A nanobody against a Geomonas SRPBCC protein, edit by edit

The starting design is a 125-residue nanobody that rests mainly through its CDR3 loop on an SRPBCC domain-containing protein from Geomonas. All structures and binding outcomes here are computed, not measured.

Target: MKMKPVTLETPLQTSFDRVAPLLADFSLYSQWNPVFPRVTPLGDDGRHDLVVHLPGMEIFHVTASLVTAEPGHVFWKSRLFFSGLLAWTFSCRIVTQASDRLLFQQRSEFTGLLAPLFCLALNRPAVSGLEELSRAVRRWGEKGNVRCLKC

Starting nanobody: QVQLQESGGGLVQPGGSLRLSCAASGFTSTPAIMGWFRQAPGKEREFVAASRLRSGRTNYADSVKGRFTISTDNAKNTVYLQMNSLNSGDTAVYYCAAAMAKPPRVSSSRIYLYWGQGTQVTVSS

The two are predicted to dock like this:
């Protein structure tokens, strides 16, 4: 079962080198990332515990597999319950456009039999979360030395 | 600010040995993976060795297996590359690199977020 993904694209007024580490260096997340304040590996197989804080919700945890972590790109995959029941993917990417302008792209998607329920319950908080991520990346890139990243 | 500083490069005769060091500073937490890459003039950067610091698991390029050994000194935040039985094909600039995430493959240069400036190793008679 396919549901419409939540997507957001945000122009950035900064250099790639300044913002590229933010997505793939999880030790920095507590300094800038209001949505994923902590990411902890669960071993050597790529599984991580993600602490998630969406606007208007209490903090919760997701176990996800890291598919990609590169400068300017992170991609998560999580299979919740058993196969076919619920899957979640989340990606963030910073791309350079032809004019050297940066674009921050985000995509969150639920699939599986339970996806309509999760999309219904989480749509507004997820959109708000992606907006908070965009603001946080933009703030960091605009030379703001953000002392209290989440407060 | 994160810094990786390589040392220990130099000129060596074929069959000789060198030990490279990489001192890591400025990290807010220990890197997940430390790796060594090398680049000969006119060639692409290639993987040499990596260590997953938590488990101690190591990976080596086929061209260096049995001759090179990666090791770590956690008390000094330092990673070493012991290079034995050197030959002219090992001549390159050697780079230390750090990944702050644990993807399943360690040999891709794309996962390494921080890089040192490099140290020259030259094997010549």
């Amino acid at each position: 079962m396919k549901m419409k993904p939540v997507t957001l694209e945000t122009p950035l007024q900064t250099s790639f080198d300044r913002v590229a580490p933010l997505l793939a260096d999880f030790s920095l997340y507590s300094q800038w990332n209001p949505v994923f304040p902590r990411v902890t590996p669960l071993g050597d197989d790529g599984r991580h515990d993600l602490v998630v804080h969406l606007p208007g919700m209490e903090i919760f945890h997701v176990t996800a597999s890291l598919v990609t972590a590169e400068p300017g790109h992170v991609f998560w995959k999580s299979r919740l319950f058993f196969s076919g029941l619920l899957a979640w993917t989340f990606s963030c990417r910073i791309v350079t456009q032809a004019s050297d302008r940066l674009l921050f792209q985000q995509r969150s998607e639920f699939t599986g039999l339970l996806a309509p329920l999760f999309c219904l319950a989480l749509n507004r908080p997820a959109v708000s979360g992606l907006e908070e991520l965009s603001r946080a990346v933009r703030r960091w890139g605009e030379k703001g030395n953000v002392r209290c990243l989440k407060c | 600010q994160v810094q990786l500083q390589e040392s220990g490069g130099g000129l060596v005769q074929p069959g000789g040995s060198l030990r490279l060091s990489c001192a890591a500073s400025g990290f807010t937490s220990t890197p997940a993976i430390m790796g060594w890459f090398r680049q000969a003039p006119g060639k692409e950067r290639e993987f040499v060795a990596a260590s997953r610091l938590r488990s101690g698991r190591t990976n080596y390029a086929d061209s260096v297996k049995g001759r090179f050994t990666i090791s770590t000194d956690n008390a000094k935040n330092t990673v070493y590359l012991q290079m034995n039985s050197l030959n002219s094909g090992d001549t390159a600039v050697y780079y230390c690199a750090a990944a702050m995430a644990k993807p399943p493959r360690v040999s891709s240069s794309r996962i390494y977020l921080y890089w040192g400036q490099g140290t020259q190793v030259t094997v010549s008679s």

Numbering runs sequentially along each chain, not by an antibody scheme. CDR3 lies across target Ala24, Asp25 and Phe26 and reaches Pro41, Asp44, Glu70 and Pro71. CDR1 hydrogen-bonds to target Ser27, and CDR2 to target Asp44. Each trial edits the parent sequence, the best nanobody so far.

What happens when Ala101 goes to Phe and Pro104 to Gly? In CDR3, the alanine rests against target Phe26 and the proline grazes target Leu66. The pair is predicted to diminish binding sharply, and no reliable pose emerges. Crowding or a looser loop could be responsible.

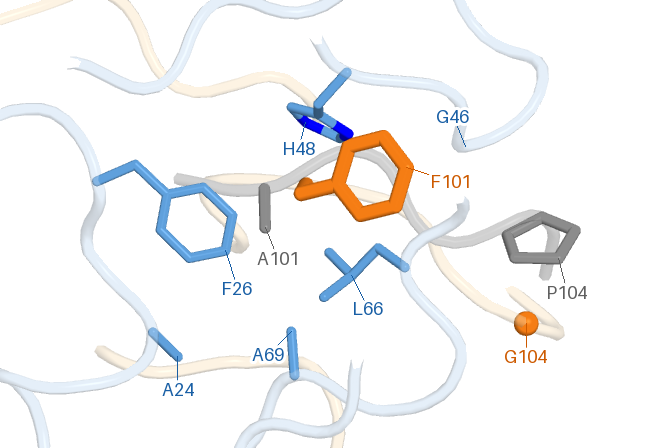
Ala101 to Phe and Pro104 to Gly near target Phe26 and Leu66, with old side chains gray, new ones orange and target residues blue. Here and below, any dashes link polar atoms that lie close in one sampled model; the text goes by what most predictions agree on, which may be fewer bonds.

How about Arg57 to Phe with Arg110 to Leu? Arg57, in CDR2, brushes target Asp44, while Arg110, in CDR3, lies against target Glu70. These edits are predicted to be very damaging, leaving the placement uncertain. Losing positive charges beside acidic residues may be the cause.

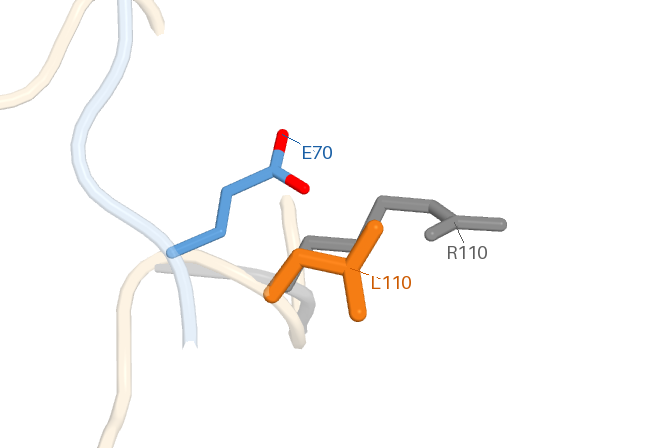
Arg110 to Leu beside target Glu70, with the variant laid onto the parent's pose.

What does Arg110 to Lys do at that Glu70 contact? It is predicted to be tolerated, with no real gain, so the parent sequence stays. Lysine also leans on Glu70, probably because it too is long and positive.

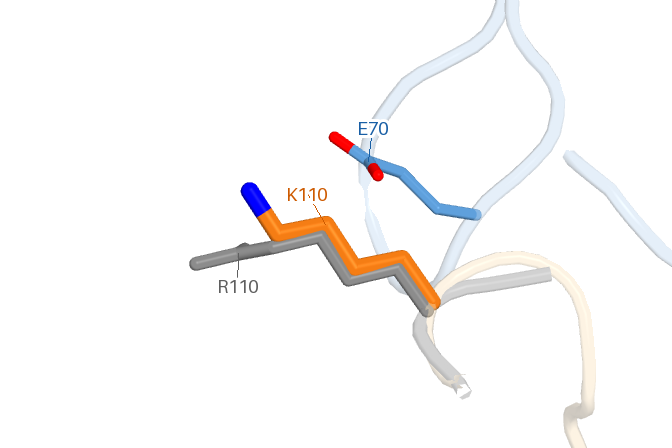
Arg110 to Lys beside target Glu70.

How does Ala101 to Tyr fare, where alanine meets target Phe26? It is predicted to diminish binding. Tyrosine instead touches target Leu66 and Ala69 and hydrogen-bonds to the Ala69 backbone. The ring may be too large to settle where the methyl group sits.

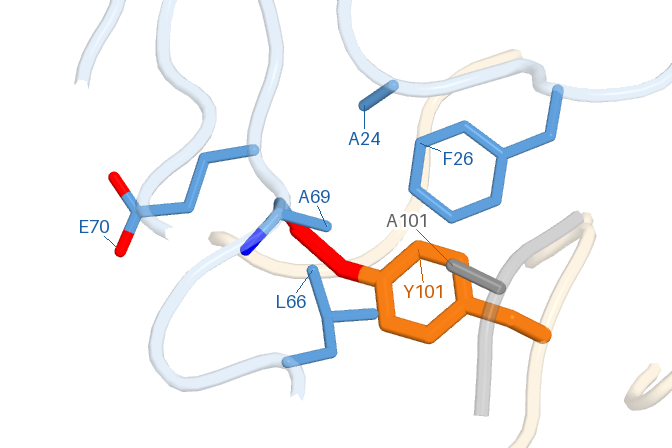
Ala101 to Tyr among target Phe26, Leu66 and Ala69.

What about Ser29 to Asn, in CDR1, where serine only skims target Ser27? The edit is predicted to be damaging. Asparagine sits more firmly against Ser27, and binder Arg52 gains a hydrogen bond to the backbone of target Asp44, so the contacts do not explain the decline.

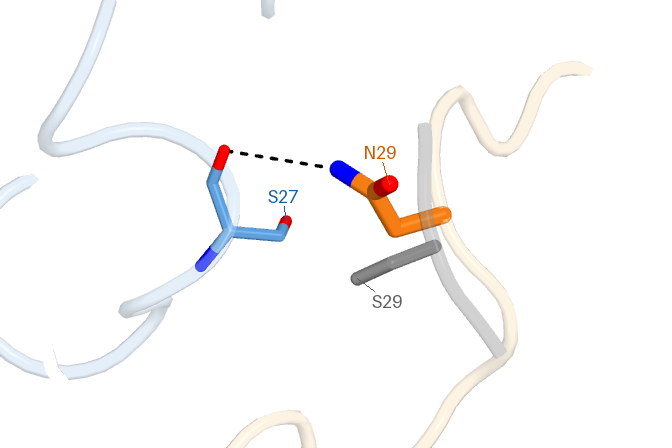
Ser29 to Asn beside target Ser27.

What comes of Thr28 to Asp with Tyr114 to His? Thr28, in CDR1, hydrogen-bonds to target Ser27; Tyr114, in CDR3, lies against and hydrogen-bonds to target Asp25. Together they are predicted to diminish binding greatly, and the pose becomes unreliable. Either hydrogen bond may suffer, and added negative charge may suit this acidic surface poorly.

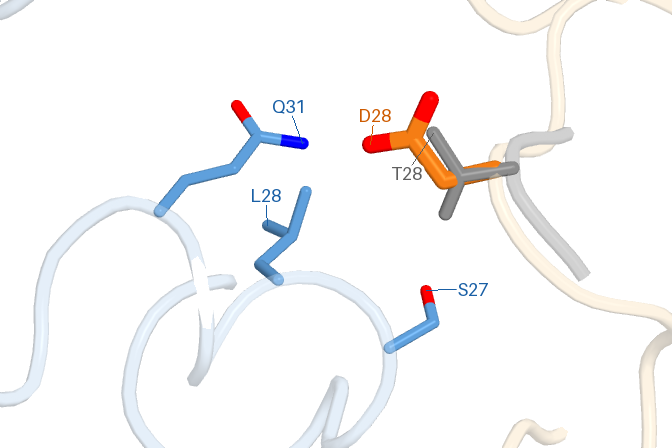
Thr28 to Asp near target Ser27, with the variant laid onto the parent's pose.

How do Ile111 to Phe and Leu113 to Phe play out in CDR3? Ile111 grazes target Ala69, and Leu113 nestles among target Ala24, Asp25 and Pro71. The combination is predicted to be severely damaging, with no dependable placement. One or both rings may be too bulky.

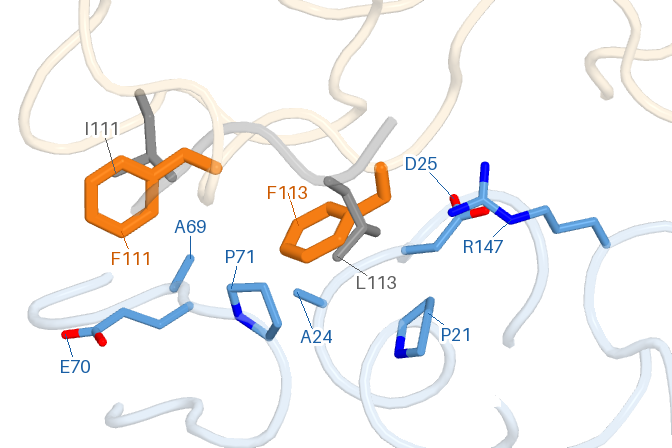
Ile111 to Phe and Leu113 to Phe near target Ala24, Asp25, Ala69 and Pro71.

What does Ala101 to Ile make of the spot against target Phe26? It is predicted to diminish binding and yields no trustworthy pose. Every larger residue tried here fares worse than alanine, suggesting a tight space.

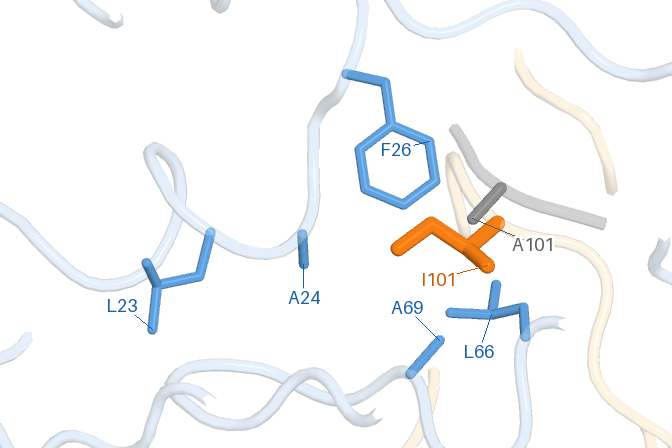
Ala101 to Ile near target Phe26, Leu66 and Ala69.

What follows from Pro103 to Leu with Arg105 to Ser, both in CDR3? The proline just reaches target Leu66, and the arginine has no lasting contact. The pair is predicted to boost binding and becomes the parent sequence. Leu103 packs against Leu66, and binder Pro104 now meets target Asp45, while Ser105 stays clear. Better hydrophobic contact is a plausible reason, though neither edit is tested alone.

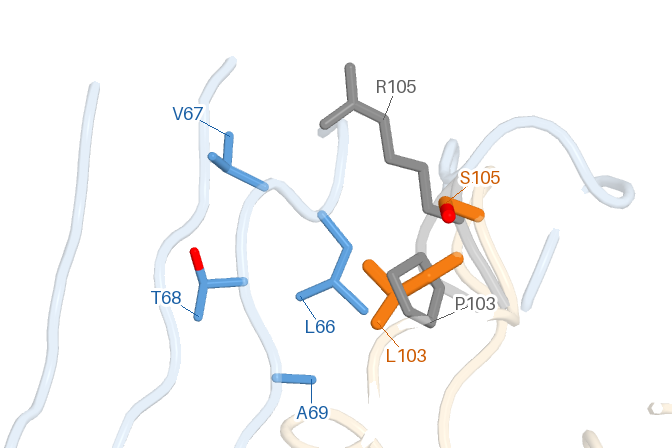
Pro103 to Leu and Arg105 to Ser by the target strand from Leu66 to Ala69.

Does Leu53 to Pro matter, at a CDR2 position with no steady hold on the target? It is predicted to be advantageous and is carried forward. Proline makes no steady contact either, and a salt bridge from binder Arg110 to target Glu70 is lost. The contacts offer no explanation; proline might stiffen the loop helpfully.

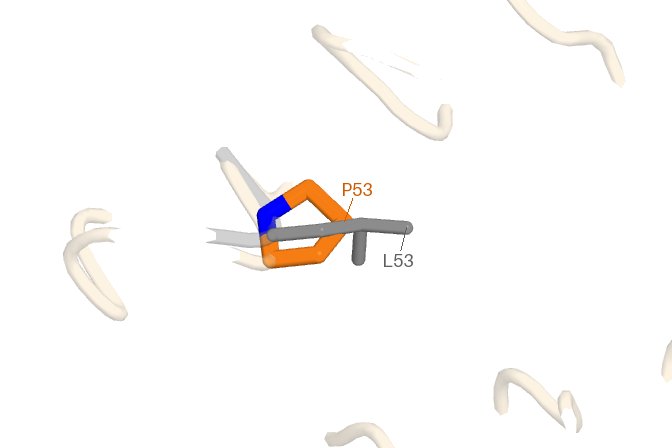
Leu53 to Pro, with no target residue close enough to draw.

What about Met100 to Phe, where the CDR3 methionine lies on target Asp25? This is predicted to be damaging. Phenylalanine touches target Asp25 and Ser27, and binder Arg110 regains its salt bridge. Despite those additions, a rigid ring may fit this polar patch less well than flexible methionine.

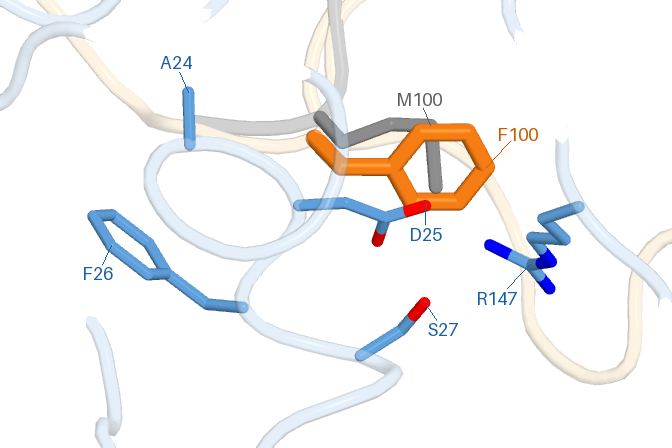
Met100 to Phe near target Asp25 and Ser27.

How do Leu103 to Ile and Tyr114 to Trp fare? The leucine presses on target Leu66, and the tyrosine hydrogen-bonds to target Asp25. The edits are predicted to diminish binding steeply, with no credible pose. Isoleucine branches nearer the backbone and tryptophan lacks the hydroxyl; either could disturb the fit.

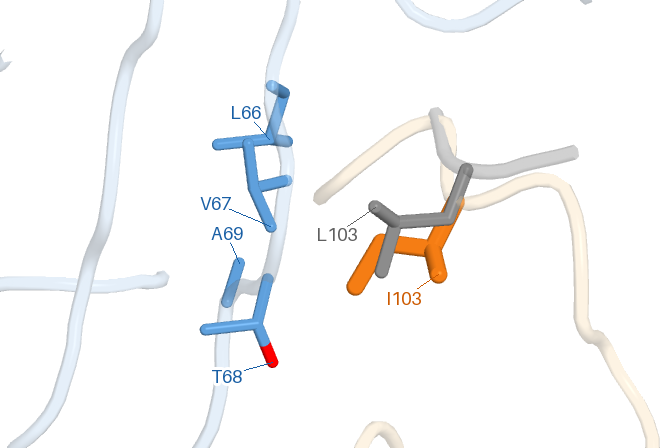
Leu103 to Ile near target Leu66 and Thr68, with the variant laid onto the parent's pose.

What does Tyr112 to Leu do, given that this CDR3 tyrosine only brushes target Pro71? It is predicted to diminish binding. Leucine finds no steady contact, and the nanobody sits differently, so the ring may help support the loop.

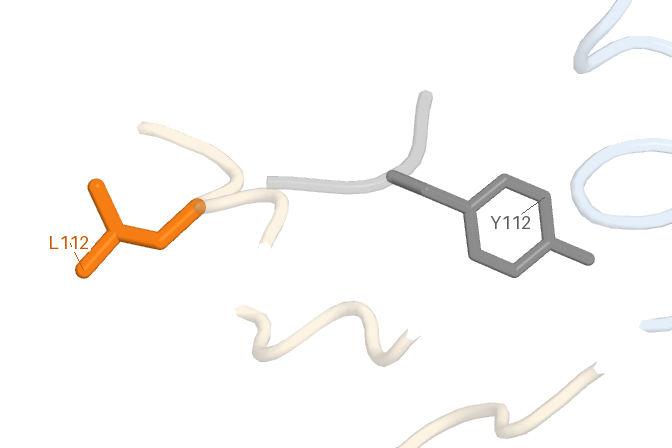
Tyr112 to Leu, with the old binder laid onto the new pose and no target residue close enough to draw.

And Pro104 to Leu, where proline rests on target Asp45? The edit is predicted to be damaging. Leucine still touches Asp45, which suggests that proline's value lies in constraining the backbone.

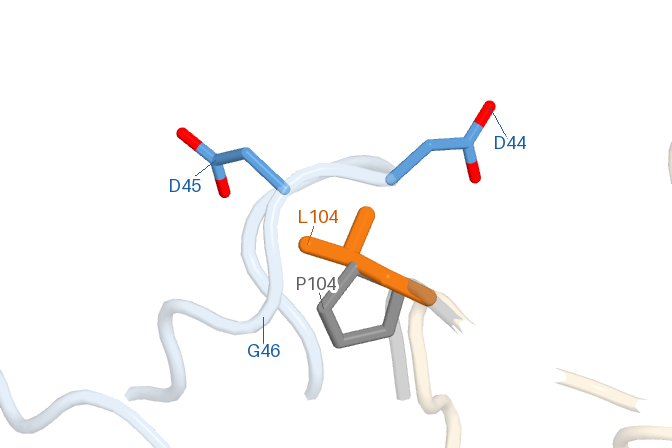
Pro104 to Leu beside target Asp44, Asp45 and Gly46.

How does Arg110 to Lys behave in this parent sequence, with arginine still against target Glu70? It is predicted to leave binding about the same and is not kept. Lysine preserves the contact, so either basic side chain seems to serve.

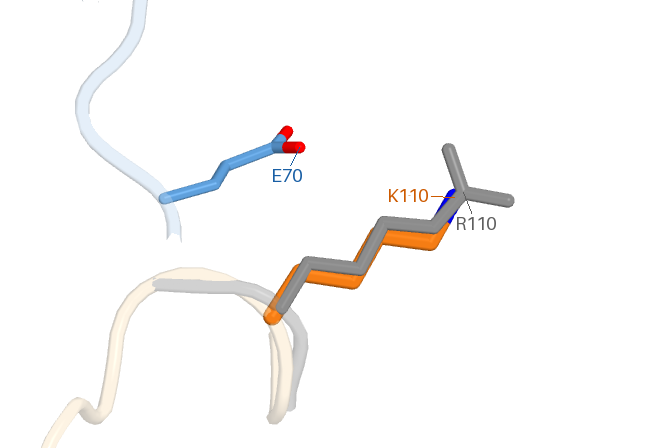
Arg110 to Lys next to target Glu70.

What happens with Arg52 to Tyr, where the CDR2 arginine leans on target Asp44? The edit is predicted to boost binding and joins the parent sequence. Tyrosine keeps that contact, while binder Leu113 loses one with target Glu70. The ring may offer a firmer surface for the Asp44 loop, without needing a charge.

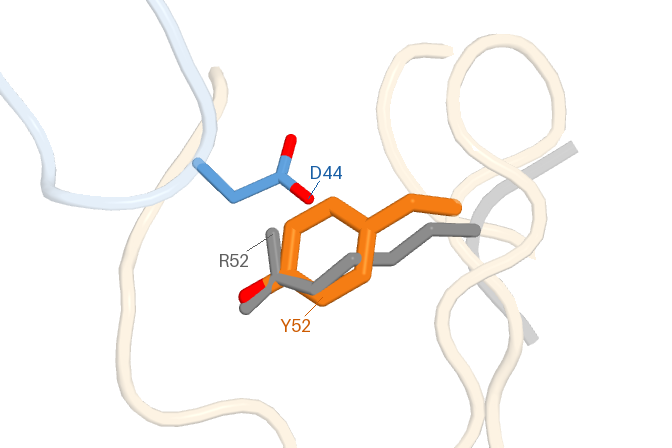
Arg52 to Tyr beside target Asp44.

What does Pro104 to His do next to target Asp45? It is predicted to be highly damaging. Histidine holds no steady contact, and binder Tyr52, Ser55 and Lys102 lose contacts with target Asp44 or Pro41. Binder Leu113 and Tyr114 pick up target Glu70 and Pro21, respectively. Again, proline probably holds CDR3 in shape.

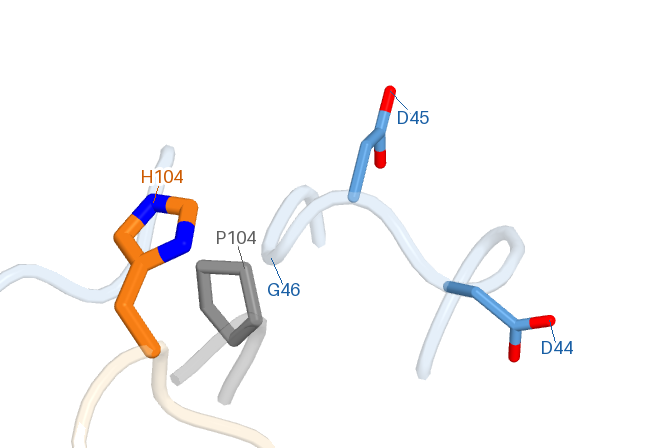
Pro104 to His near target Asp44, Asp45 and Gly46.

How about Lys102 to His, where the CDR3 lysine touches target Pro41 and forms a salt bridge with target Asp44? This is predicted to be advantageous and is kept. Histidine stays on Pro41 but gives up Asp44. A compact ring against proline may be worth more than the charge pair.

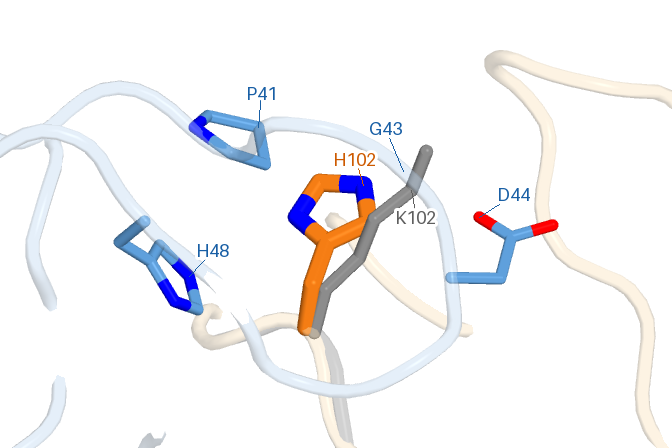
Lys102 to His near target Pro41 and Asp44.

The best design overall carries Arg52 to Tyr, Leu53 to Pro, Lys102 to His, Pro103 to Leu and Arg105 to Ser. It is predicted to bind far better than the start, with a confidently modelled interface.

Final nanobody: QVQLQESGGGLVQPGGSLRLSCAASGFTSTPAIMGWFRQAPGKEREFVAASYPRSGRTNYADSVKGRFTISTDNAKNTVYLQMNSLNSGDTAVYYCAAAMAHLPSVSSSRIYLYWGQGTQVTVSS

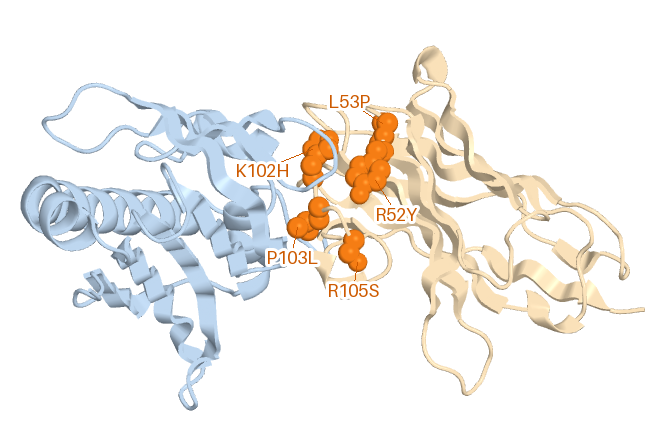
The final complex, target pale blue and binder pale orange, with side chains that differ from the start as orange spheres.

The predictions favor a binder whose CDR3 covers target Ala24 to Phe26 with flexible Met100, small Ala101, aliphatic Leu113 and hydrogen-bonding Tyr114. Along the target's Leu66 to Glu70 strand, they favor hydrophobic Leu103 and a long basic side chain at binder position 110. Around target Pro41, Asp44 and Asp45, they favor the rings of binder His102, Tyr52 and Pro104, with Ser55 supplying a hydrogen bond, and Pro53 and Tyr112 perhaps shaping the loops. The evidence for binder positions 103, 113 and 114 comes only from paired edits.

The predictions argue against enlarging binder Ala101, replacing Pro104, or putting phenylalanine at 100, asparagine at 29 or leucine at 112. On this acidic surface, they appear to reward a good fit more than an extra contact or salt bridge.